# Designing a minibinder against DevR

The target was the transcriptional regulatory protein DevR, also called DosR, from Atribacteria, in a sequence that may represent just one domain.

Target sequence: MVSTTNKTIKVFLVDDNRFFLEGLAYIIATNQQLQVVGTANNGKEALKKIGEANPNVVVTDLVLPDINGIRLAKEILNKKNDVRVIVLSIYKDPEFIKAAKKVGVFAYLYKDESVDQLNRTIIEAYRSLSIQPTKKV

Starting binder, 92 residues: NKILREFKDKKSGMLWVFKKFFGIKPLEEELREVFDKAEEKIEEIADDDDDDDDEEIKEIIEKYSDEMLKIIDRPSSDDNPEAKAFLKRALQ

Here is the predicted structure of the unmutated complex.
């Protein structure tokens, strides 16, 4: 698989912990294929900013102060067909994974997993947009 | 208490970044212990809804931040200076 080095993958990050969010944005920005195009600390802010930033991939925490990240993913995916959502969480309960799958979340990842796995999953999510465009089933 | 909640977020975020960039388990545990001590002392005085405690809490945070800085700044041949700069900025 050949990837470009021109920051072609637009990533939006959502987490209510501003220290974690800033650290995550920094880590993702070190990858030459990825560009952080925005961040938000809650679901309402995320929905507003995502409409303007037009990201390819949204990475969201499960727990947010106003809505949960699975509900946020549902709202994003209902409004946009050219985006993928990844949940990144400390919670490993199978019920959350099942709920995320039902909504159409691309992947459910854990915060204690490697940066390499996160980066690979973001790239895979982006590539899935080319393989399976909306209304193609 | 709002300052305590902010400190807990700082603890989890900074420990996560430290782990991802350095992965030096004895130093990660040492940093966690300093955060734990500070959190415990803050919780002892933040029982009240009294805002007078906020300055005392900030003094505790400042004291333990100096100790955290020493751990973050410790020499290593595999240092990531950008991650160190981020962590130092987060302490302020």
């Amino acid at each position: 698989m050949v990837s470009t080095t021109n920051k072609t993958i637009k990533v939006f990050l959502v987490d209510d912990n501003r220290f974690f969010l800033e650290g995550l944005a920094y880590i993702i920005a070190t990858n030459q294929q990825l560009q952080v195009v925005g961040t938000a600390n809650n679901g309402k802010e995320a929905l507003k900013k995502i409409g303007e930033a037009n990201p390819n991939v949204v990475v969201t925490d499960l727990v947010l102060p106003d809505i949960n990240g699975i509900r946020l993913a549902k709202e994003i995916l209902n409004k946009k067909n050219d985006v993928r959502v990844i949940v990144l969480s400390i919670y490993k309960d199978p019920e959350f994974i099942k709920a995320a799958k039902k909504v159409g979340v691309f992947a459910y990842l854990y915060k204690d997993e490697s940066v390499d796995q996160l980066n690979r999953t973001i790239i895979e999510a982006y590539r899935s947009l080319s393989i399976q465009p909306t209304k193609k089933v | 208490n709002k300052i305590l909640r902010e400190f807990k977020d700082k603890k989890s975020g900074m420990l996560w970044v430290f782990k991802k960039f350095f992965g030096i388990k004895p130093l990660e545990e040492e940093l966690r212990e300093v955060f734990d001590k500070a959190e415990e002392k803050i919780e002892e005085i933040a029982d009240d809804d009294d805002d007078d405690d906020d300055e005392e809490i900030k003094e505790i945070i400042e004291k333990y931040s100096d100790e955290m800085l020493k751990i973050i700044d410790r020499p290593s041949s595999d240092d990531n200076p950008e991650a160190k700069a981020f962590l130092k900025r987060a302490l302020q």

The site lay along the target helix carrying Phe19, Phe20, Tyr26 and Ile27, bordered by loops around Asn17, Ile90 and Lys111. The binder faced it with its first and fourth helices.

Every structure and binding outcome here was computed, and none was measured. Each variant was made from the incumbent, the best design up to that point, and compared with it. All mutations were in the binder.

## Glycine 13 to phenylalanine, tryptophan 16 to tyrosine, arginine 89 to tyrosine

We began with Gly13, which grazed the target's Asn17, Phe19 and Phe20, and Arg89, which had no steady partner. Trp16 rested on the target's Phe20, Leu24 and Ile27 and hydrogen-bonded to its Lys111 backbone.

After these mutations, the binder was predicted to hold on far more loosely than the incumbent. It could not be placed reliably, so we had no new contacts to explain the loss.

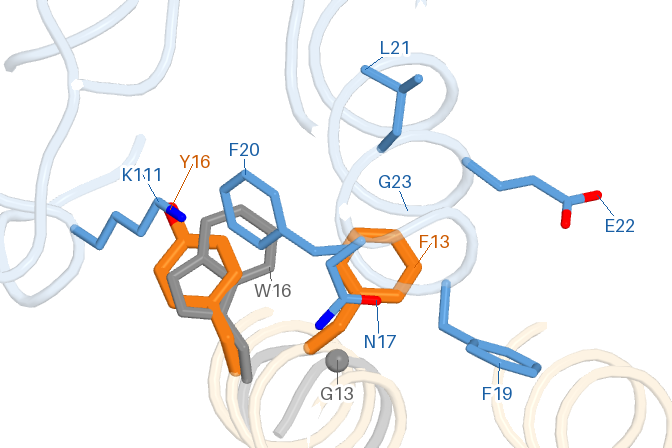
Tryptophan 16 to tyrosine and glycine 13 to phenylalanine, overlaid on the earlier pose near the target's Phe19, Phe20 and Lys111, with old side chains gray, new ones orange and target residues blue. Dashes in these pictures mark polar contacts in a single prediction; the text goes by what most predictions agree on, which may be fewer bonds.

## Tryptophan 16 to alanine, alanine 90 to glycine

Trp16 lay on the target's hydrophobic patch around Phe20, and Ala90 touched the target's Phe19.

This variant was expected to bind far less avidly than the incumbent, and its position was uncertain. Both mutations removed nonpolar surface, perhaps more than this interface could spare.

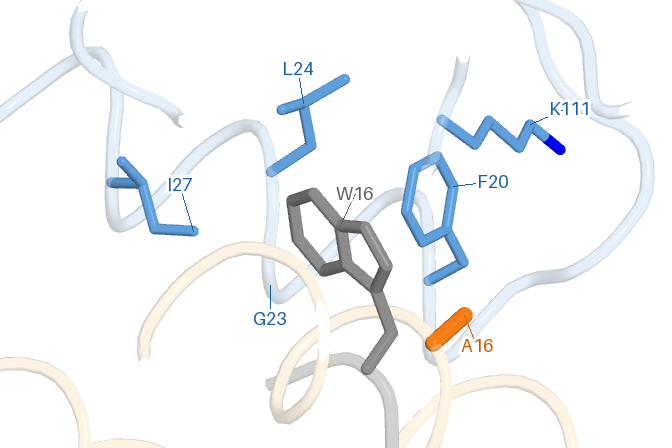
Tryptophan 16 to alanine, with the target's Phe20, Leu24 and Ile27.

## Glutamate 6 to aspartate, serine 12 to aspartate, lysine 20 to leucine, phenylalanine 21 to lysine

Glu6 formed a salt bridge with the target's Arg18 and touched its Phe19, while Ser12 hydrogen-bonded to its Asn17. Lys20 lay against the target's Ile27 and Val115, bonding to the backbone of its Lys111 and Glu113. Phe21 covered the target's Tyr26 and Ile27.

Introduced into the incumbent, these mutations produced a large predicted loss in binding, with no dependable pose. Leucine cannot make lysine's side-chain hydrogen bonds, and lysine replaces an aromatic ring poorly, so either might have contributed.

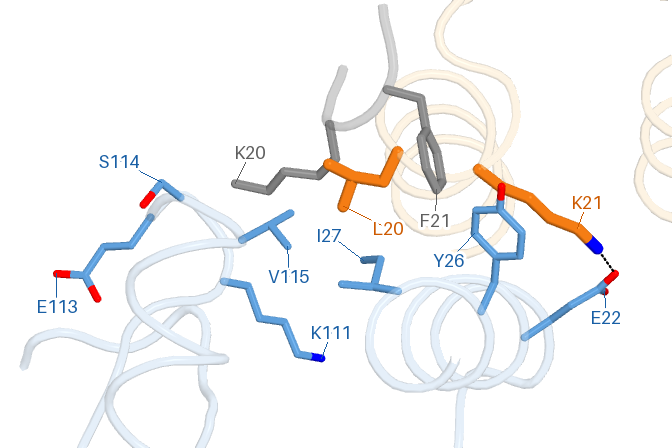
Lysine 20 to leucine and phenylalanine 21 to lysine, with the target's Tyr26, Ile27 and Val115.

## Glutamate 6 to lysine, aspartate 9 to phenylalanine, lysine 10 to methionine, glutamate 82 to isoleucine

Glu6 paired with the target's Arg18, and Asp9 made a backbone hydrogen bond with its Asn17. Lys10 and Glu82 leaned on the target's Phe19 and Tyr26, respectively.

The mutations left a much weaker predicted binder that found no convincing placement. Reversing a charge beside the target's Arg18 was one possible cause among several.

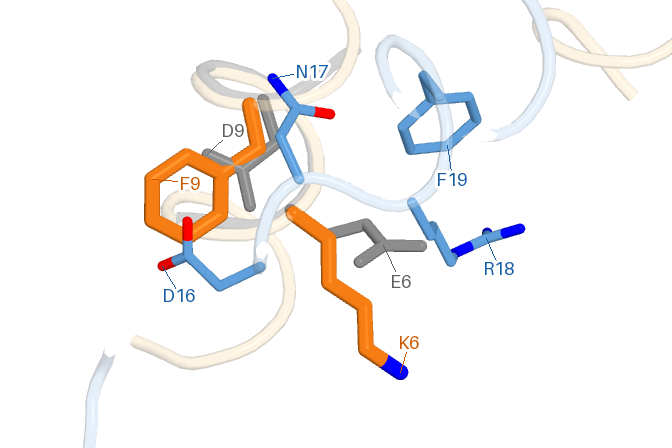
Aspartate 9 to phenylalanine and glutamate 6 to lysine, overlaid on the earlier pose near the target's Asn17 and Arg18.

## Lysine 10 to arginine, phenylalanine 21 to isoleucine, glutamate 82 to lysine, arginine 89 to glutamine

Lys10 touched the target's Phe19, Phe21 and Glu82 shared its Tyr26, and Arg89 had no lasting contact.

With these mutations, the modelled binder held on more loosely than the incumbent, and its pose was unresolved. Losing the Phe21 ring may have mattered, though it was not tested alone.

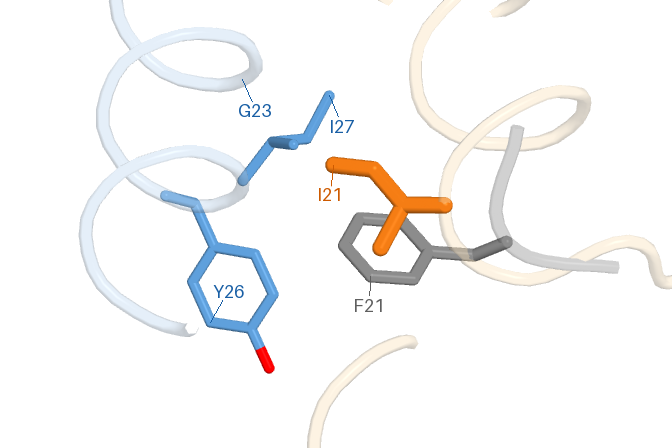
Phenylalanine 21 to isoleucine, with the target's Gly23, Tyr26 and Ile27.

## Aspartate 9 to serine, lysine 10 to alanine

Asp9 sat against the target's Asn17, and Lys10 against its Phe19.

The variant was predicted to bind about as well as the incumbent, which we kept. In a shifted pose, Ser9 hydrogen-bonded to the target's Lys111 and Ala10 still reached its Phe19. The binder gained contact with the target's Ile90 but lost the salt bridge to its Arg18, so gains and losses may have cancelled.

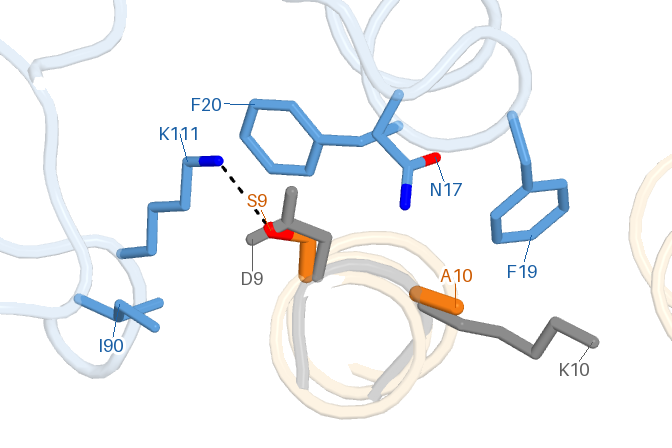
Aspartate 9 to serine and lysine 10 to alanine, with the old binder overlaid on the new pose near the target's Asn17, Phe19 and Lys111.

## Aspartate 9 to histidine, serine 12 to threonine, glycine 13 to isoleucine, tryptophan 16 to tyrosine

Asp9 and Ser12 both hydrogen-bonded to the target's Asn17, Gly13 skimmed its Phe19 and Phe20, and Trp16 covered its Leu24 and Ile27.

Together, the mutations produced a large loss in computed binding. Without a trustworthy pose, we could not tell which was responsible.

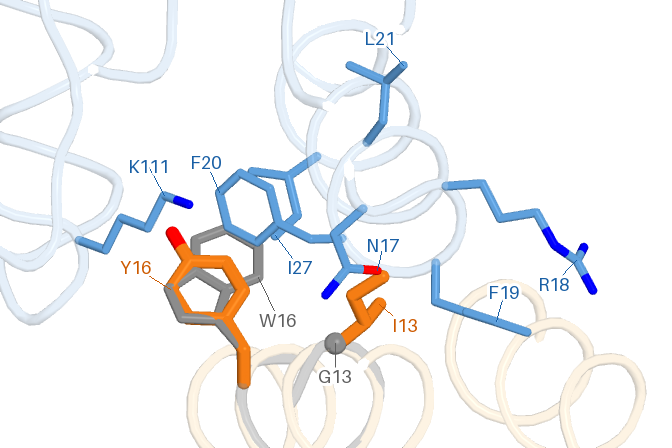
Tryptophan 16 to tyrosine and glycine 13 to isoleucine, overlaid on the earlier pose near the target's Phe19, Phe20 and Ile27.

## Glutamate 6 to aspartate, lysine 10 to methionine

Glu6 was salt-bridged to the target's Arg18, and both it and Lys10 touched the target's Phe19.

The pair left an about equally good predicted binder, and the incumbent stayed. The pose moved, with Met10 still on the target's Phe19. The binder's Asp9 gained a salt bridge to the target's Lys111, but Asp6 and Asp9 now approached the target's Asp16, Asp15 and Asp61. Attraction and repulsion plausibly balanced.

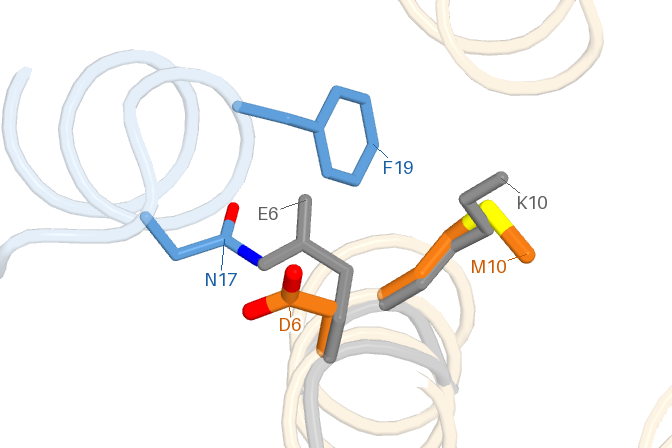
Glutamate 6 to aspartate and lysine 10 to methionine, with the old binder overlaid on the new pose near the target's Asn17 and Phe19.

## Tryptophan 16 to alanine, lysine 20 to histidine

Trp16 and Lys20 each touched the target's Ile27 and hydrogen-bonded to the backbone of its Lys111 loop.

After both were replaced, the binder was predicted to hold on far more loosely than the incumbent, with no clear placement. This interface probably had too little else to fall back on.

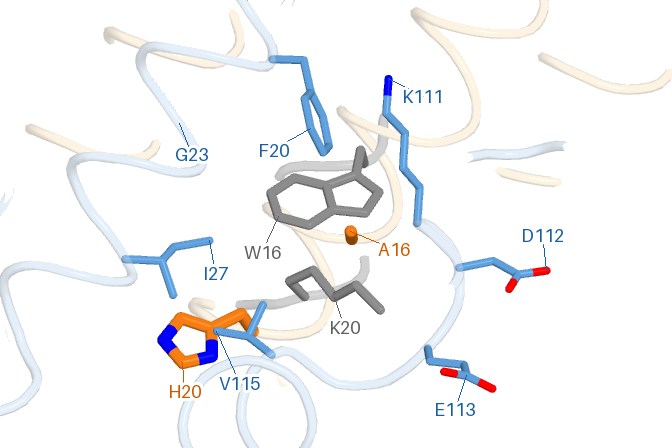
Lysine 20 to histidine and tryptophan 16 to alanine, with the target's Phe20, Ile27, Lys111 and Glu113.

## Leucine 4 to arginine, glycine 13 to isoleucine

Leu4 had no steady partner, and Gly13 only brushed the target's Asn17, Phe19 and Phe20.

This variant was expected to bind far more avidly and became the incumbent. Arg4 made no lasting contact, but Ile13 settled against the target's Phe20, Gly23 and Leu24. The pose shifted, bringing the binder's Arg5 to the target's Asp16 and Tyr91, and its Lys8 to the target's Ile90, while Glu6 let go of the target's Arg18.

Glycine on a helix leaves open space, and filling it with a branched hydrocarbon likely improved the fit. Isoleucine was not tested alone, however, and its earlier appearance in a losing variant suggested that neighboring residues mattered.

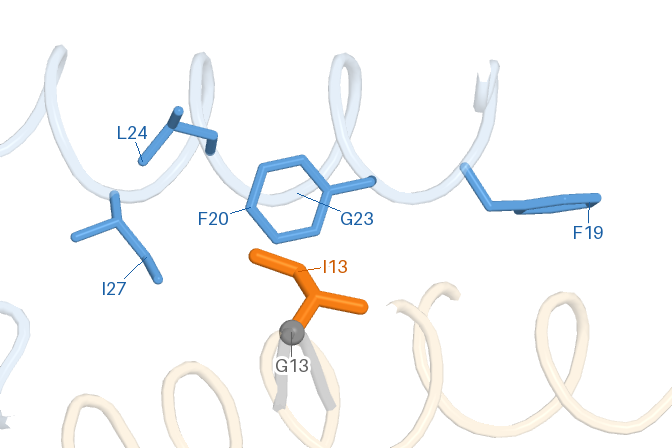
Glycine 13 to isoleucine, with the old binder overlaid on the new pose near the target's Phe20, Gly23 and Leu24.

## Lysine 8 to leucine, aspartate 9 to serine, glutamate 82 to arginine, lysine 88 to arginine

Lys8 now touched the target's Ile90. Asp9 bonded to the target's Asn17 and formed a salt bridge with its Lys111, but sat near its Asp15 and Asp61. Glu82 grazed the target's Tyr26, and Lys88 had no regular partner.

Introduced into the incumbent, the mutations produced a predicted gain in binding, and all were carried forward. Leu8 met the target's Ile90, Ser9 hydrogen-bonded to its Lys111, Arg82 lay on its Tyr26, and Arg88 stayed free.

Leucine suits a nonpolar partner, and serine may have relieved repulsion from the target's aspartates. That would fit its earlier variant bringing no gain, since the starting pose lacked that repulsion.

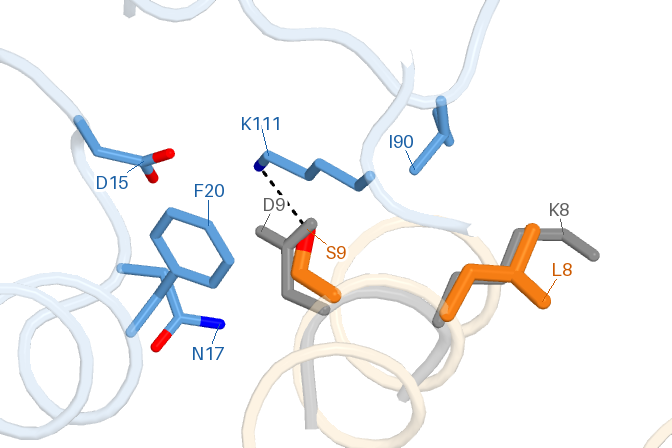
Aspartate 9 to serine and lysine 8 to leucine, with the target's Asp15, Ile90 and Lys111.

## Glutamate 6 to aspartate, aspartate 47 to alanine, alanine 90 to glycine

Glu6 hardly reached the target's Asn17, Asp47 had no target partner, and Ala90 touched the target's Phe19.

These mutations left a stronger predicted binder, our new incumbent. Asp6 hydrogen-bonded to the target's Asn17, and Ala47 made no contact. Gly90 and Arg89 eased off the target's Phe19, while Lys10 and Ile13 closed onto it. The shorter acid may have suited this pose better than the starting one, though no mutation was isolated.

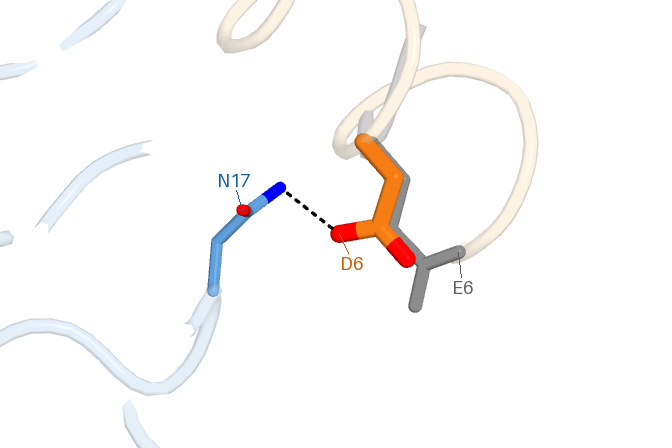
Glutamate 6 to aspartate, with the target's Asn17.

## Alanine 46 to valine, aspartate 49 to glycine, arginine 82 to glutamate

Ala46 and Asp49 made no steady target contact, while Arg82 lay on the target's Tyr26.

After these mutations, the modelled binder held on about as tightly as the incumbent, which remained. Val46 and Gly49 stayed clear, and Glu82 also rested on the target's Tyr26, suggesting that charge mattered little there.

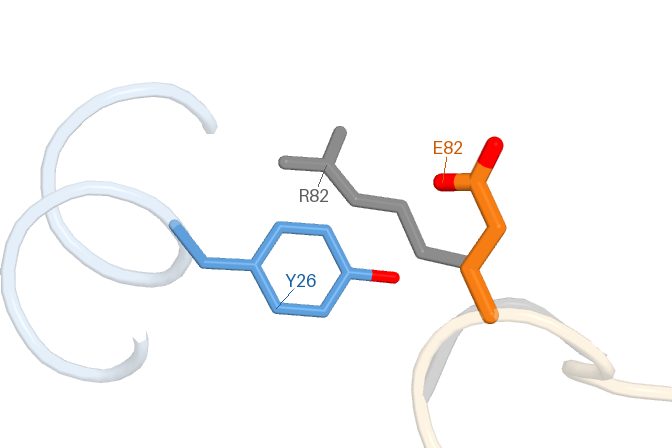
Arginine 82 to glutamate, with the target's Tyr26.

## Tryptophan 16 to alanine, lysine 20 to glutamine

Trp16 now nestled among the target's Phe20, Leu24, Ile27, Leu88 and Val115 and its Lys111 loop, bonding to its Glu113 backbone. Lys20 touched the target's Thr30.

The variant was predicted to bind about as well as the incumbent and was not adopted. Ala16 only skimmed the target's Ile27 and Val115, while Gln20 touched its Ile27 and hydrogen-bonded to its Thr30. The contacts did not fully explain this tolerance. Perhaps glutamine compensated, or the interface built around Ile13 depended less on tryptophan.

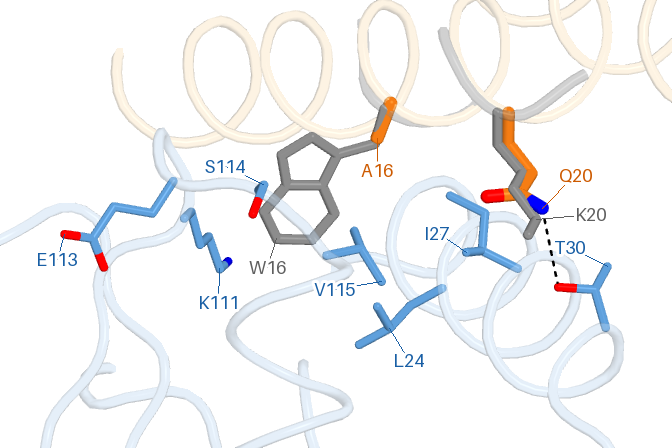
Tryptophan 16 to alanine and lysine 20 to glutamine, with the target's Ile27, Thr30 and Val115.

## Alanine 83 to proline, arginine 89 to lysine

Ala83 touched the target's Tyr26 and made a backbone hydrogen bond with it. Arg89 formed a salt bridge with the target's Glu22.

Introduced into the incumbent, the pair produced a large predicted loss in binding, and the pose became uncertain. Proline lacks a backbone amide hydrogen and can distort helices, making it a likelier cause than the charge-preserving lysine.

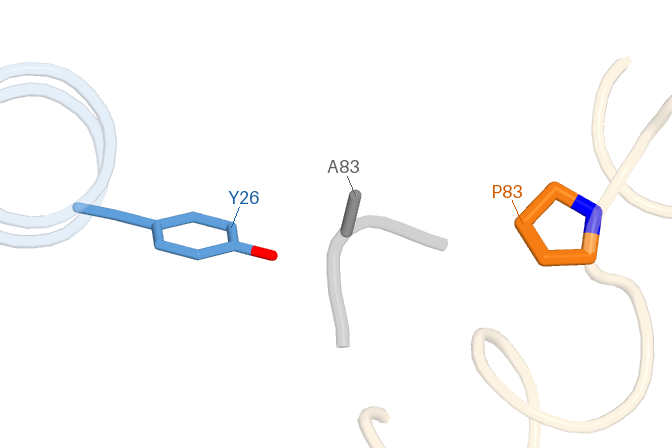
Alanine 83 to proline, overlaid on the earlier pose near the target's Tyr26.

## Glutamate 44 to alanine, glutamate 56 to lysine

Glu44 and Glu56, on the binder's second and third helices, had no steady target partners.

The mutations left an about equally good predicted binder, so the incumbent stood. Neither new residue engaged the target, which probably explained the indifference.

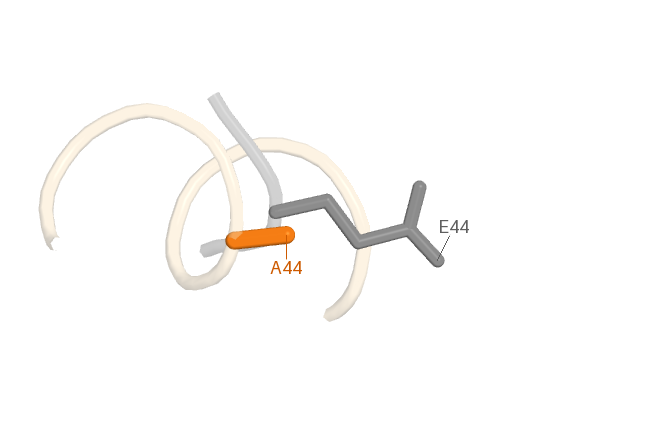
Glutamate 44 to alanine, with no target residue near enough to draw.

## Serine 12 to alanine, methionine 14 to serine, phenylalanine 18 to alanine

Ser12 hydrogen-bonded to the target's Lys111 backbone, Met14 lay on its Phe19, and Phe18 had no lasting target contact.

After these mutations, the binder was predicted to hold on more loosely than the incumbent. Ala12 still touched the target's Lys111 but lost the hydrogen bond, Ser14 scarcely reached its Phe19, and Ala18 made no contact. Ala83 also lost its bond to the target's Tyr26. These losses probably added up.

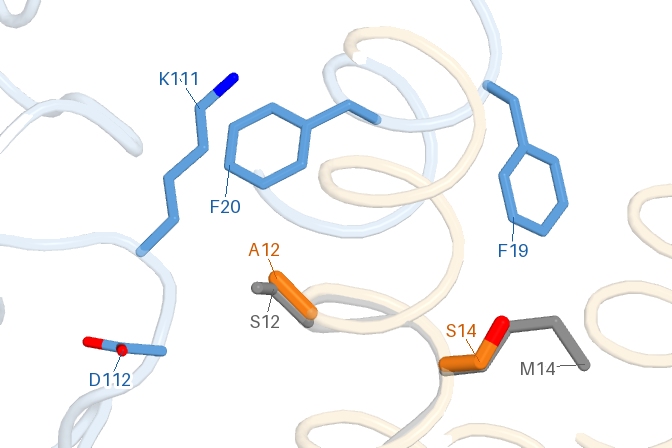
Serine 12 to alanine and methionine 14 to serine, with the target's Phe19 and Lys111.

## What this target wants from a binder

The best design carried Arg4, Asp6, Leu8, Ser9, Ile13, Ala47, Arg82, Arg88 and Gly90. It was predicted to bind far better than the start, with a confidently modelled interface.

Final sequence: NKIRRDFLSKKSIMLWVFKKFFGIKPLEEELREVFDKAEEKIEEIAADDDDDDDEEIKEIIEKYSDEMLKIIDRPSSDDNPRAKAFLRRGLQ

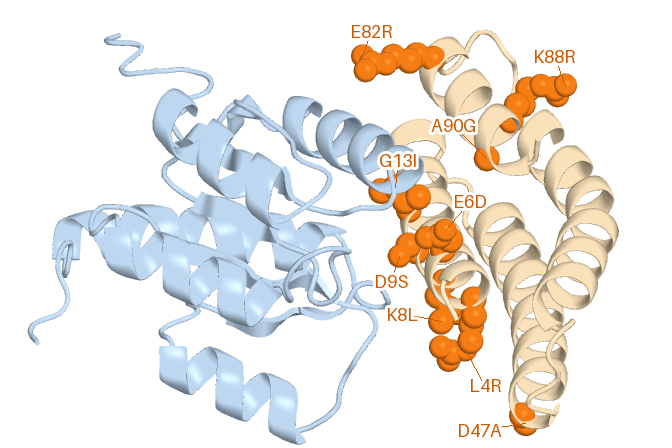
The final complex, with the target pale blue, the binder pale orange and side chains that differ from the start as orange spheres.

The predictions favored a hydrophobic core on the binder's first helix, with Ile13 against the target's Phe19, Phe20, Gly23 and Leu24. Around it, Leu8 met the target's Ile90, Met14 its Phe19, and Phe21 its Tyr26. Trp16 filled the neighboring patch, although the improved binder tolerated alanine there alongside Gln20.

At the polar edge, they favored short hydrogen-bonding side chains: Asp6 for the target's Asn17, and Ser9 and Ser12 for its Lys111. On the fourth helix, Ala83 met the target's Tyr26, Phe86 its Phe19 and Gly23, and Arg89 its Glu22, while position 82 accepted either charge.

The predictions argued against an empty position 13, an acid at 9 beside the target's aspartates, proline at 83, and trimming Ser12 and Met14 together. Because the mutations came in groups, each of these preferences remained an inference.